# Interface edits in a minibinder against a DUF2384 domain-containing protein

Target, a DUF2384 domain-containing protein: MTKSLEPSETTQVEERAFLQWTPRGMKRGTADEINQDAELRPGHGDPMRLGPRSPQEAVELLRQGLPVSVFDELRDALDVSARTLAETTNIAMRTLARRKGEGRLHKDESERVLRICALLDRATEVLNGLAAARQWLKSPKRALGGHIPLEYADTEPGAREVEALLTRLEYGVFS

Starting binder: MRRRPFMERLALLIAEELAERLLRRVRSGSRRERRAARAFLESVFQELLQEFERFRRRFRRRRR

Backbone model:
């Protein structure tokens, strides 16, 4: 499979760095506050109880709606306008504006955004870089009847065809 | 080389946003409480990576 990013050298380092990072938009001293000794598990009565009670519950809650910032991060990674990405994800611009006030996408919107994220990640793996993936996703493909992959992925079947095309490229390029 | 898949960056982004909310709610928390929040966020990050992998496998689901 193509997901193992040289697992012996990359994943471990990234997880270590994550544990030491300072969250964006927080006080600059937050990373120091997080780096401490004794561990507590989430449980009843803990401050984290004002939200999800476990990592699994947190993931389930996020499956019901991802933070709206995921849309912005994807837009930036693809280097497209908010309007273009909204069209690809079938989210009206007025709806997107309302979601920004609410802080979260709805479940179906989140799934449509994740679909495009997965394609970008897959293209990045196959084409060995974000820049190449970005350009590939925005260029018409004969294999897609002349359609642009990013535009073609506005439906689940279209997105599956784009993924299939990337898989064919992977076997032809790397074998 | 430090190449990070986009969806791994998403998992970090989401965990980061959760950290902001948790830390605001435990602003006066003890060192122990802050460590628990970090361990919780690490667990959320790992669970998100697994969930994203399951999502990606649905796209890899065969055409055969």
């Amino acid at each position: 499979m193509t997901k193992s990013l040289e697992p012996s050298e990359t994943t471990q380092v990234e997880e270590r760095a994550f544990l030491q990072w300072t969250p964006r938009g927080m006080k600059r001293g937050t990373a120091d506050e997080i780096n401490q000794d004794a561990e507590l598990r989430p449980g009843h009565g803990d401050p984290m109880r004002l939200g999800p009670r476990s990592p699994q519950e947190a993931v389930e809650l996020l499956r019901q709606g991802l933070p709206v910032s995921v849309f912005d991060e994807l837009r930036d990674a693809l280097d497209v306008s908010a309007r273009t990405l909204a069209e690809t994800t079938n989210i009206a611009m007025r709806t997107l504006a309302r979601r920004k006030g609410e802080g979260r996408l709805h479940k179906d919107e989140s799934e449509r955004v994740l679909r495009i994220c997965a394609l970008l990640d897959r293209a990045t793996e196959v084409l060995n870089g974000l820049a190449a993936a970005r350009q590939w996703l925005k260029s018409p493909k004969r294999a897609l009847g002349g359609h642009i992959p990013l535009e073609y992925a506005d439906t689940e079947p279209g997105a599956r065809e784009v993924e299939a095309l990337l898989t064919r490229l992977e076997y032809g390029v790397f074998s | 080389m430090r190449r990070r898949p986009f969806m791994e960056r998403l998992a970090l982004l989401i965990a980061e946003e959760l950290a902001e909310r948790l830390l605001r709610r435990v602003r006066s928390g003890s060192r122990r409480e802050r460590r628990a929040a970090r361990a919780f966020l690490e667990s959320v990050f790992q669970e998100l990576l697994q969930e994203f992998e399951r999502f990606r496998r649905r796209f890899r689901r065969r055409r055969r």

All structures and changes in binding were predicted by computation, and none was checked experimentally.

## 1. E8→F, Q46→P and F52→Y

The first variant combined three binder edits. E8 in helix 1 and Q46 in helix 2 had no stable target contact, while F52 in helix 2 rested against target L114. With these edits, predicted binding appeared greatly diminished, and the starting design remained the current lead. No reliable bound arrangement emerged. Proline may have disrupted helix 2, but its effect was not isolated.

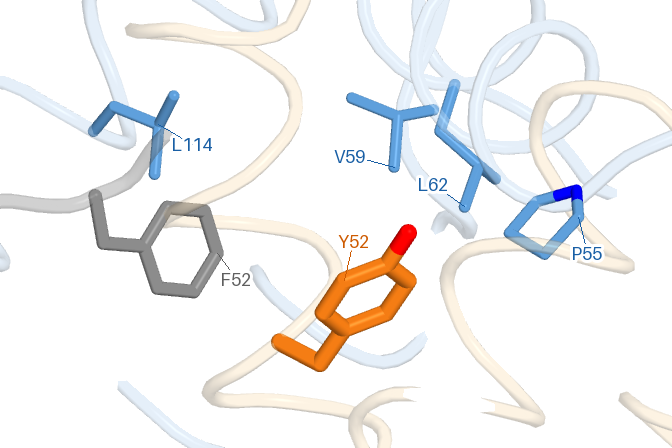
F52→Y overlaid on the earlier pose, with the old side chain gray, the new one orange and target P55, V59, L62 and L114 blue. Each close-up shows one of several predicted models, with close polar atoms joined by dashes; some don't hold up in repeat predictions, and the text doesn't count them.

## 2. F6→Y

Binder F6 in helix 1 sat among target E73, L74, A77, C117 and L120, with a backbone hydrogen bond to target D121. F6→Y seemed to reduce predicted affinity sharply and was dropped. The variant could not be placed with confidence. Tyrosine adds only a hydroxyl, suggesting that this largely nonpolar pocket lacked room or a partner for it.

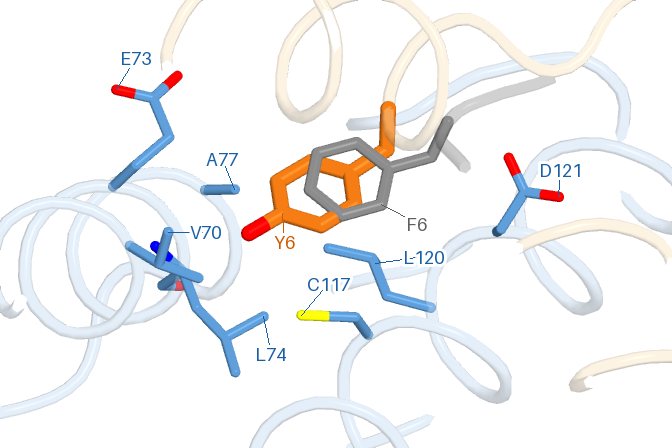
F6→Y with target E73, L74, A77, C117, L120 and D121.

## 3. E42→D

Binder E42 in helix 2 only grazed target L19. The E42→D variant's modelled engagement likely intensified, and it became the current lead. In a shifted pose, D42 hydrogen-bonded to target W21, while binder F40 left target P52. The shorter acid may have met the tryptophan well enough to offset the like charges now close together: binder D42 with target D32, and binder R62 with target R160.

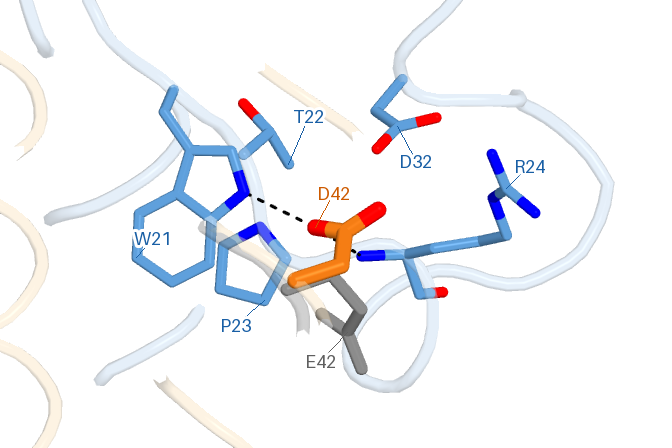
E42→D near target W21, P23 and D32, with the old binder overlaid on the new pose.

## 4. R9→L

Binder R9 in helix 1 had formed a salt bridge with target E73 at the start, but had no persistent partner in the current lead. The computed reading of R9→L was probably a large loss in affinity, so arginine stayed. Leucine also found no partner, and the pose moved, bringing binder R25 against target L50. The contacts did not explain the loss.

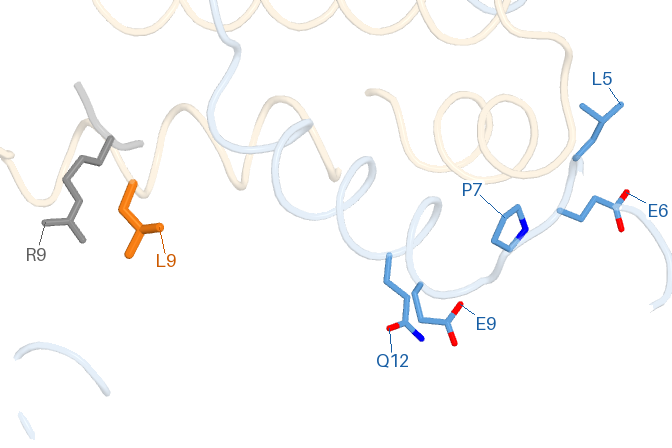
R9→L with target L5, E6, P7, E9 and Q12.

## 5. P5→T

Binder P5, in the loop before helix 1, lightly brushed target D121. For P5→T, the predicted call was better, and the edit joined E42→D in the current lead. Threonine made equally little contact, but the pose shifted and binder R62 moved away from target R160. A more flexible loop or reduced repulsion may have helped.

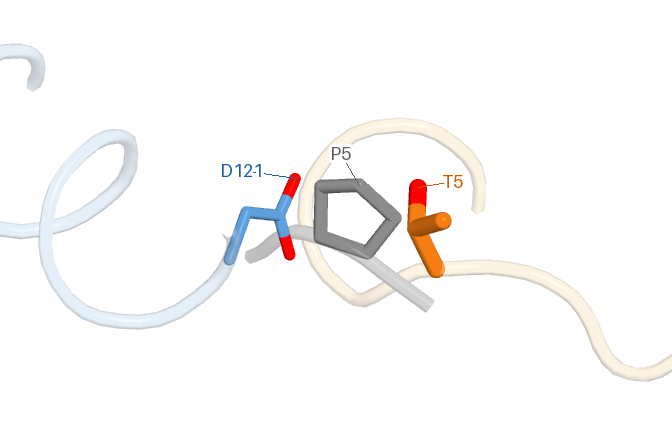
P5→T beside target D121, with the old binder overlaid on the new pose.

## 6. M7→L

Binder M7 in helix 1 lay against target C117, A118 and D121, with a backbone hydrogen bond to the last. In the presence of M7→L, predicted binding appeared diminished, and methionine was retained. Leucine kept these contacts except A118, and binder L18 separated from target P52 and A58. The branched side chain probably followed the target helix less closely than flexible methionine.

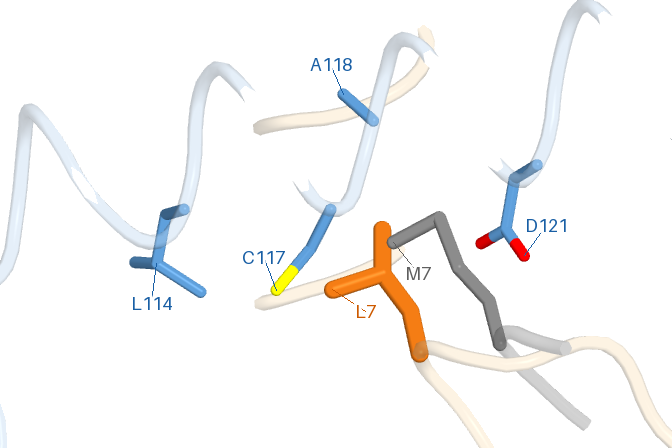
M7→L with target L114, C117, A118 and D121.

## 7. R25→E, F40→L and F55→L

Binder R25 in helix 1 skimmed target D37. In binder helix 2, F40 contacted target W21, R53 and S54, and F55 contacted target L114 and R115. Together the edits seemed to lower computed affinity severely, and none was kept. No dependable pose was obtained. Losing the aromatic rings or placing an acid near target D37 could each have contributed.

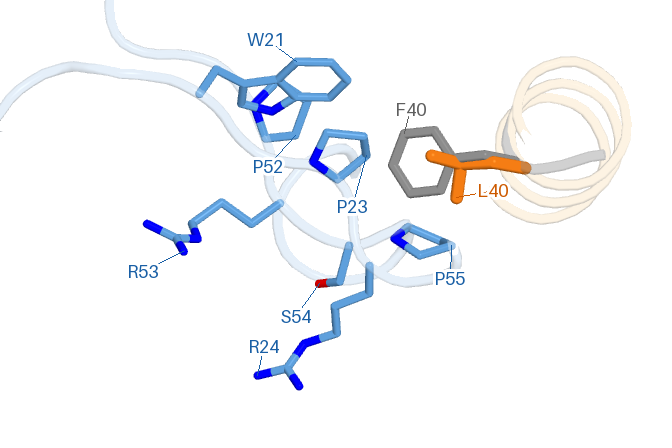
F40→L overlaid on the earlier pose, near target W21, R53, S54 and P55.

## 8. R63→A

Binder R63, in the C-terminal loop, made marginal contact with target R160. The R63→A variant's predicted engagement likely remained steady, and the current lead stood. Alanine and binder F59 both settled against target R160, but F59 left target A118 and binder R62 approached the like-charged R160. These changes may have cancelled out.

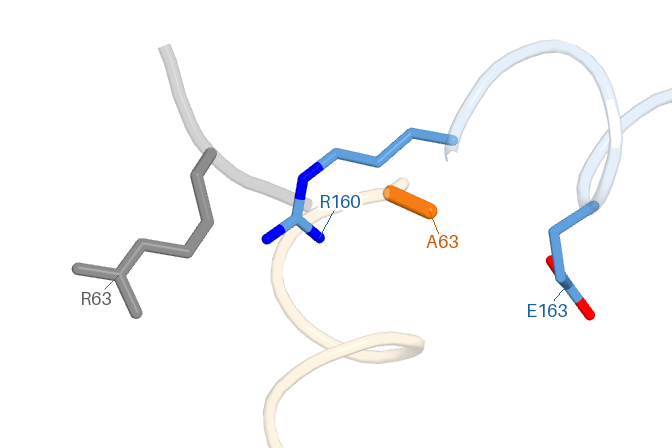
R63→A near target R160 and E163, with the old binder overlaid on the new pose.

## 9. A19→Q

Binder A19 in helix 1 had no consistent target contact. The prediction for A19→Q read as a probable large loss in affinity, and the edit was discarded. Glutamine gained no stable partner, while binder L18 lost target P52 and A58, and binder F40 lost target R53. The pose may have needed a small residue here, although the evidence was indirect.

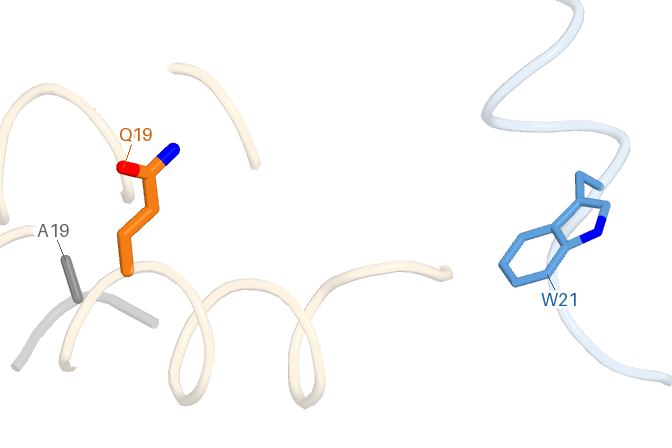
A19→Q beside target W21.

## 10. R25→T

Binder R25 in helix 1, which just reached target D37, was next edited alone. The computed verdict on R25→T was worse, leaving the current lead unchanged. Threonine grazed target P47, and binder L18 lost target P52 and A58. A long, positive side chain may have suited the area around D37, which would also fit the earlier variant containing R25→E.

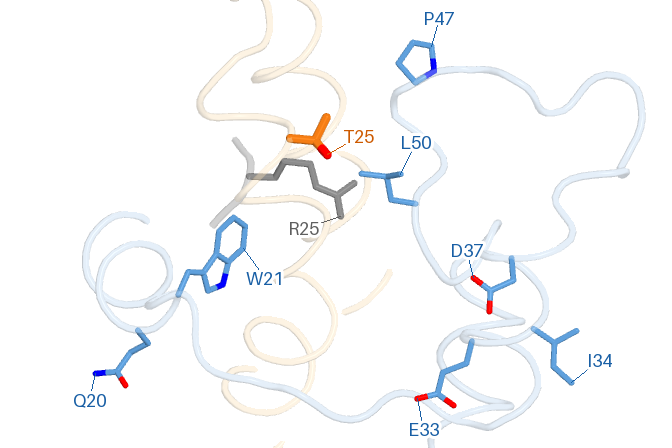
R25→T with target E33, I34, D37, P47 and L50.

## 11. E47→V

Binder E47 in helix 2 leaned on target P55. With E47→V present, modelled binding appeared much weaker, and glutamate stayed. Valine touched both P55 and V59 of the target, but neighboring binder L48 lost its contact with V59. That displacement, or the poor helix-forming tendency of β-branched valine, may have outweighed the added contact.

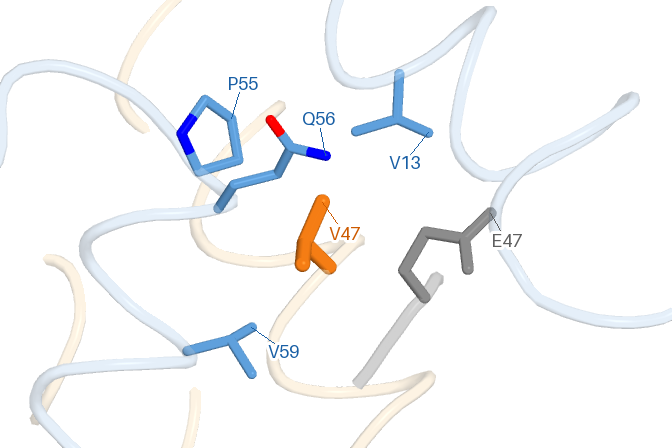
E47→V with target V13, P55, Q56 and V59.

## 12. E20→Q

Binder E20 in helix 1 had no lasting target partner. E20→Q seemed to diminish predicted affinity and was not adopted. Glutamine was likewise unpaired. As the pose moved, binder E47 gained a hydrogen bond to target Q56, but binder L48 and F52 lost target V59 and L62, respectively. Removing the charge may have disturbed this nonpolar packing indirectly.

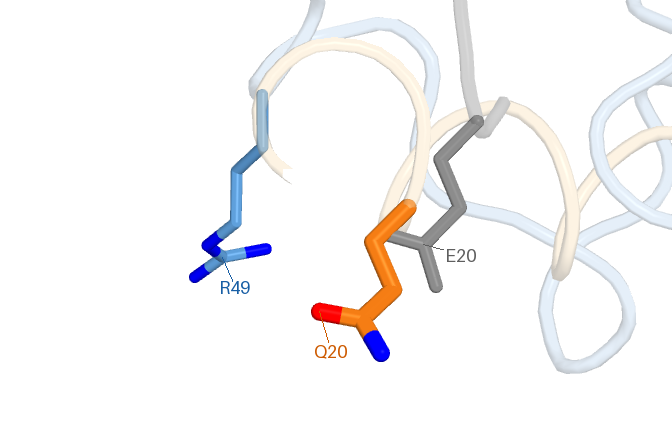
E20→Q beside target R49.

## 13. E17→F, L22→M and E51→L

In binder helix 1, E17 hydrogen-bonded to target S69 and L22 touched target W21. Binder E51 in helix 2 contacted target V59 and L62 and formed a salt bridge with target R63. The variant's computed engagement likely held steady, and the edits were not carried forward. Binder F17 met target F18, binder M22 had no stable contact, and binder L51 lay against target R63. New packing may have compensated for the lost polar bonds.

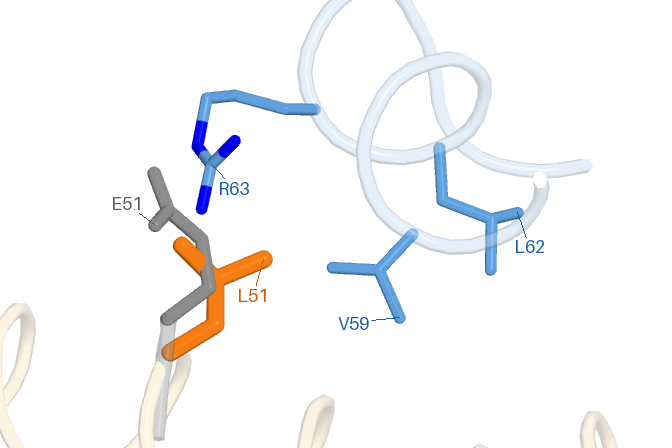
E51→L with target V59, L62 and R63.

## 14. L22→M, V44→K and R63→A

Binder L22 in helix 1 touched target W21, binder V44 in helix 2 sat against target P55 and A58, and the binder's loop residue R63 brushed target R160. The prediction pointed to a probable steep loss in affinity, and the variant was set aside. It had no credible pose. Because the other two edits had appeared in neutral variants, the likeliest cause was V44→K, which put a long, charged side chain at a small nonpolar patch.

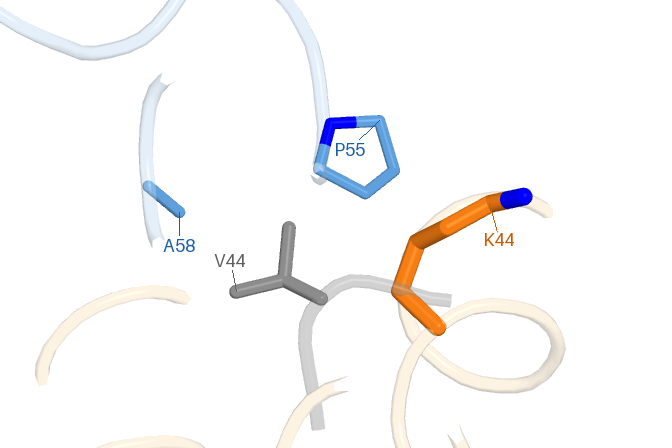
V44→K overlaid on the earlier pose, with target P55 and A58.

## 15. M7→L, R21→E and F40→W

In binder helix 1, M7 contacted target C117, A118 and D121, and R21 grazed target R49. Binder F40 in helix 2 lay against target W21, R53 and S54. The predicted call on the combination was far worse, so the current lead stood. Leucine retained only target D121, glutamate skimmed target P47 and M48, and tryptophan met target M48, S54, P55 and A58. M7→L had been unfavorable alone and probably contributed, but the other edits' shares were unresolved.

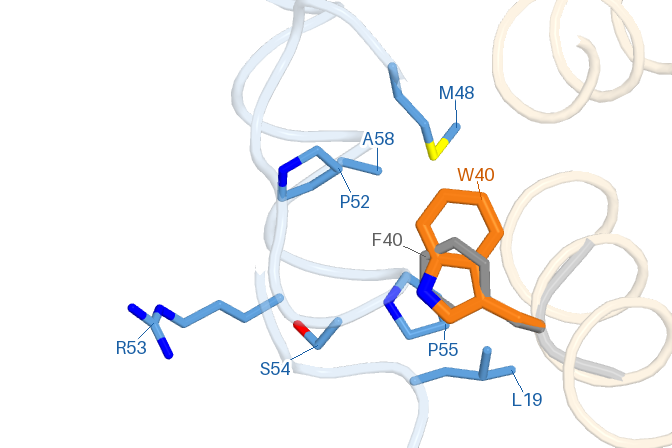
F40→W near target M48, S54, P55 and A58, with the old binder overlaid on the new pose.

## 16. L10→K

Binder L10 in helix 1 nestled against target V70, E73 and C117. In the presence of L10→K, predicted binding appeared drastically reduced, and leucine was kept. No trustworthy complex was modelled. The cost of burying a charge probably exceeded any attraction to target E73.

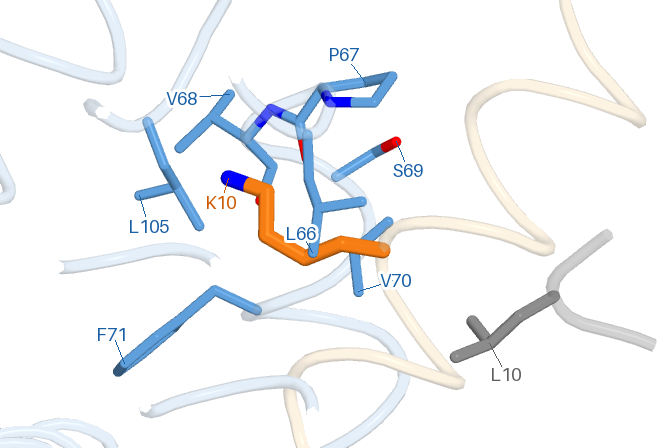
L10→K overlaid on the earlier pose, near target L66, P67, S69 and V70.

## 17. E33→Q, F40→W and F45→Y

All three edits lay in binder helix 2, where E33 and F45 had no stable target contact and F40 touched target W21, R53 and S54. Together they seemed to enhance predicted affinity, and the variant became the current lead.

Binder Q33 only brushed target L40. Binder W40 lay against target I34, P55 and A58 and hydrogen-bonded to the backbone of target R53, a bond that a phenylalanine ring cannot donate. Binder Y45 met target W21 and P23. In the shifted pose, binder L12 and A15 also reached W21, although binder L18 and V44 lost target A58. Closer packing around W21 and the new hydrogen bond plausibly helped. No single edit could be credited, particularly as F40→W had also appeared in a much poorer variant.

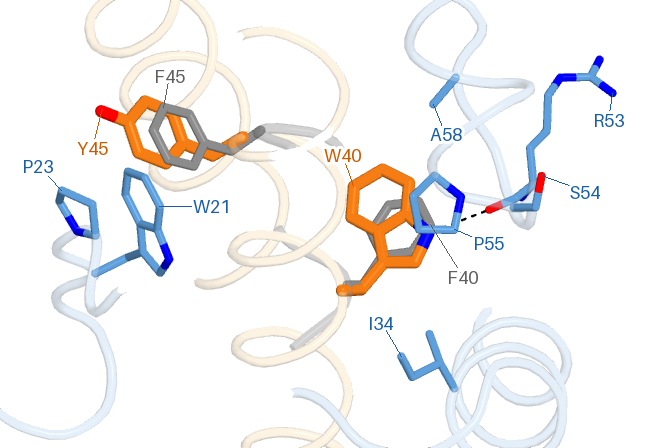
F40→W and F45→Y near target W21, P23, I34, R53, P55 and A58, with the old binder overlaid on the new pose.

## Final design and target preferences

The best design overall was variant 17, carrying P5→T, E33→Q, F40→W, E42→D and F45→Y. Its predicted binding was far better than that of the starting design, and its interface was modelled with confidence.

Final binder: MRRRTFMERLALLIAEELAERLLRRVRSGSRRQRRAARAWLDSVYQELLQEFERFRRRFRRRRR

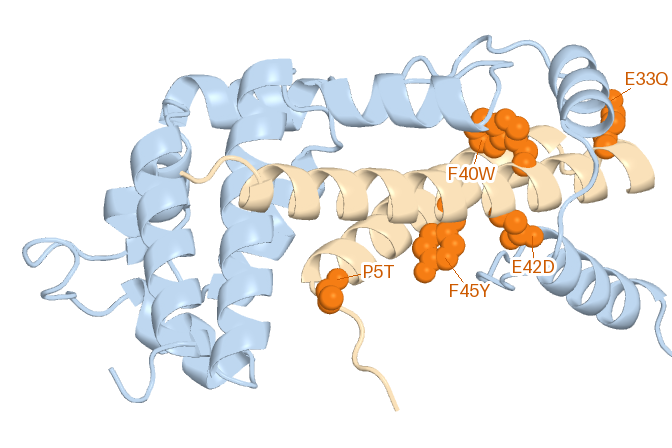
The final complex, with the target pale blue, the binder pale orange and side chains that differ from the start as orange spheres.

On binder helix 1, the predictions favored nonpolar side chains facing the target helices that bear V70 and C117: phenylalanine at position 6, methionine at 7 and leucine at 10. On helix 2, they favored a compact nonpolar residue at 44 and glutamate over valine at 47, facing target P55 to V59. Binder F52, F55 and F59 extended the modelled interface with aromatic packing around target L114 to L119, although none was edited alone.

Near target W21, the predictions favored aspartate over glutamate at binder position 42. They also favored tryptophan at 40 and tyrosine at 45 as a set with glutamine at 33, and, at the N-terminal end, threonine over proline at 5. Binder position 63 tolerated alanine, and positions 17, 22 and 51 tolerated a joint change to nonpolar alternatives.

The predictions argued against a hydroxyl on the ring at binder position 6, leucine at 7, and lysine at 10 and probably 44. Proline within helix 2 remained suspect. They also favored retaining binder R9, A19, E20 and R25, where edits were costly even though these residues had little or no target contact when they were changed.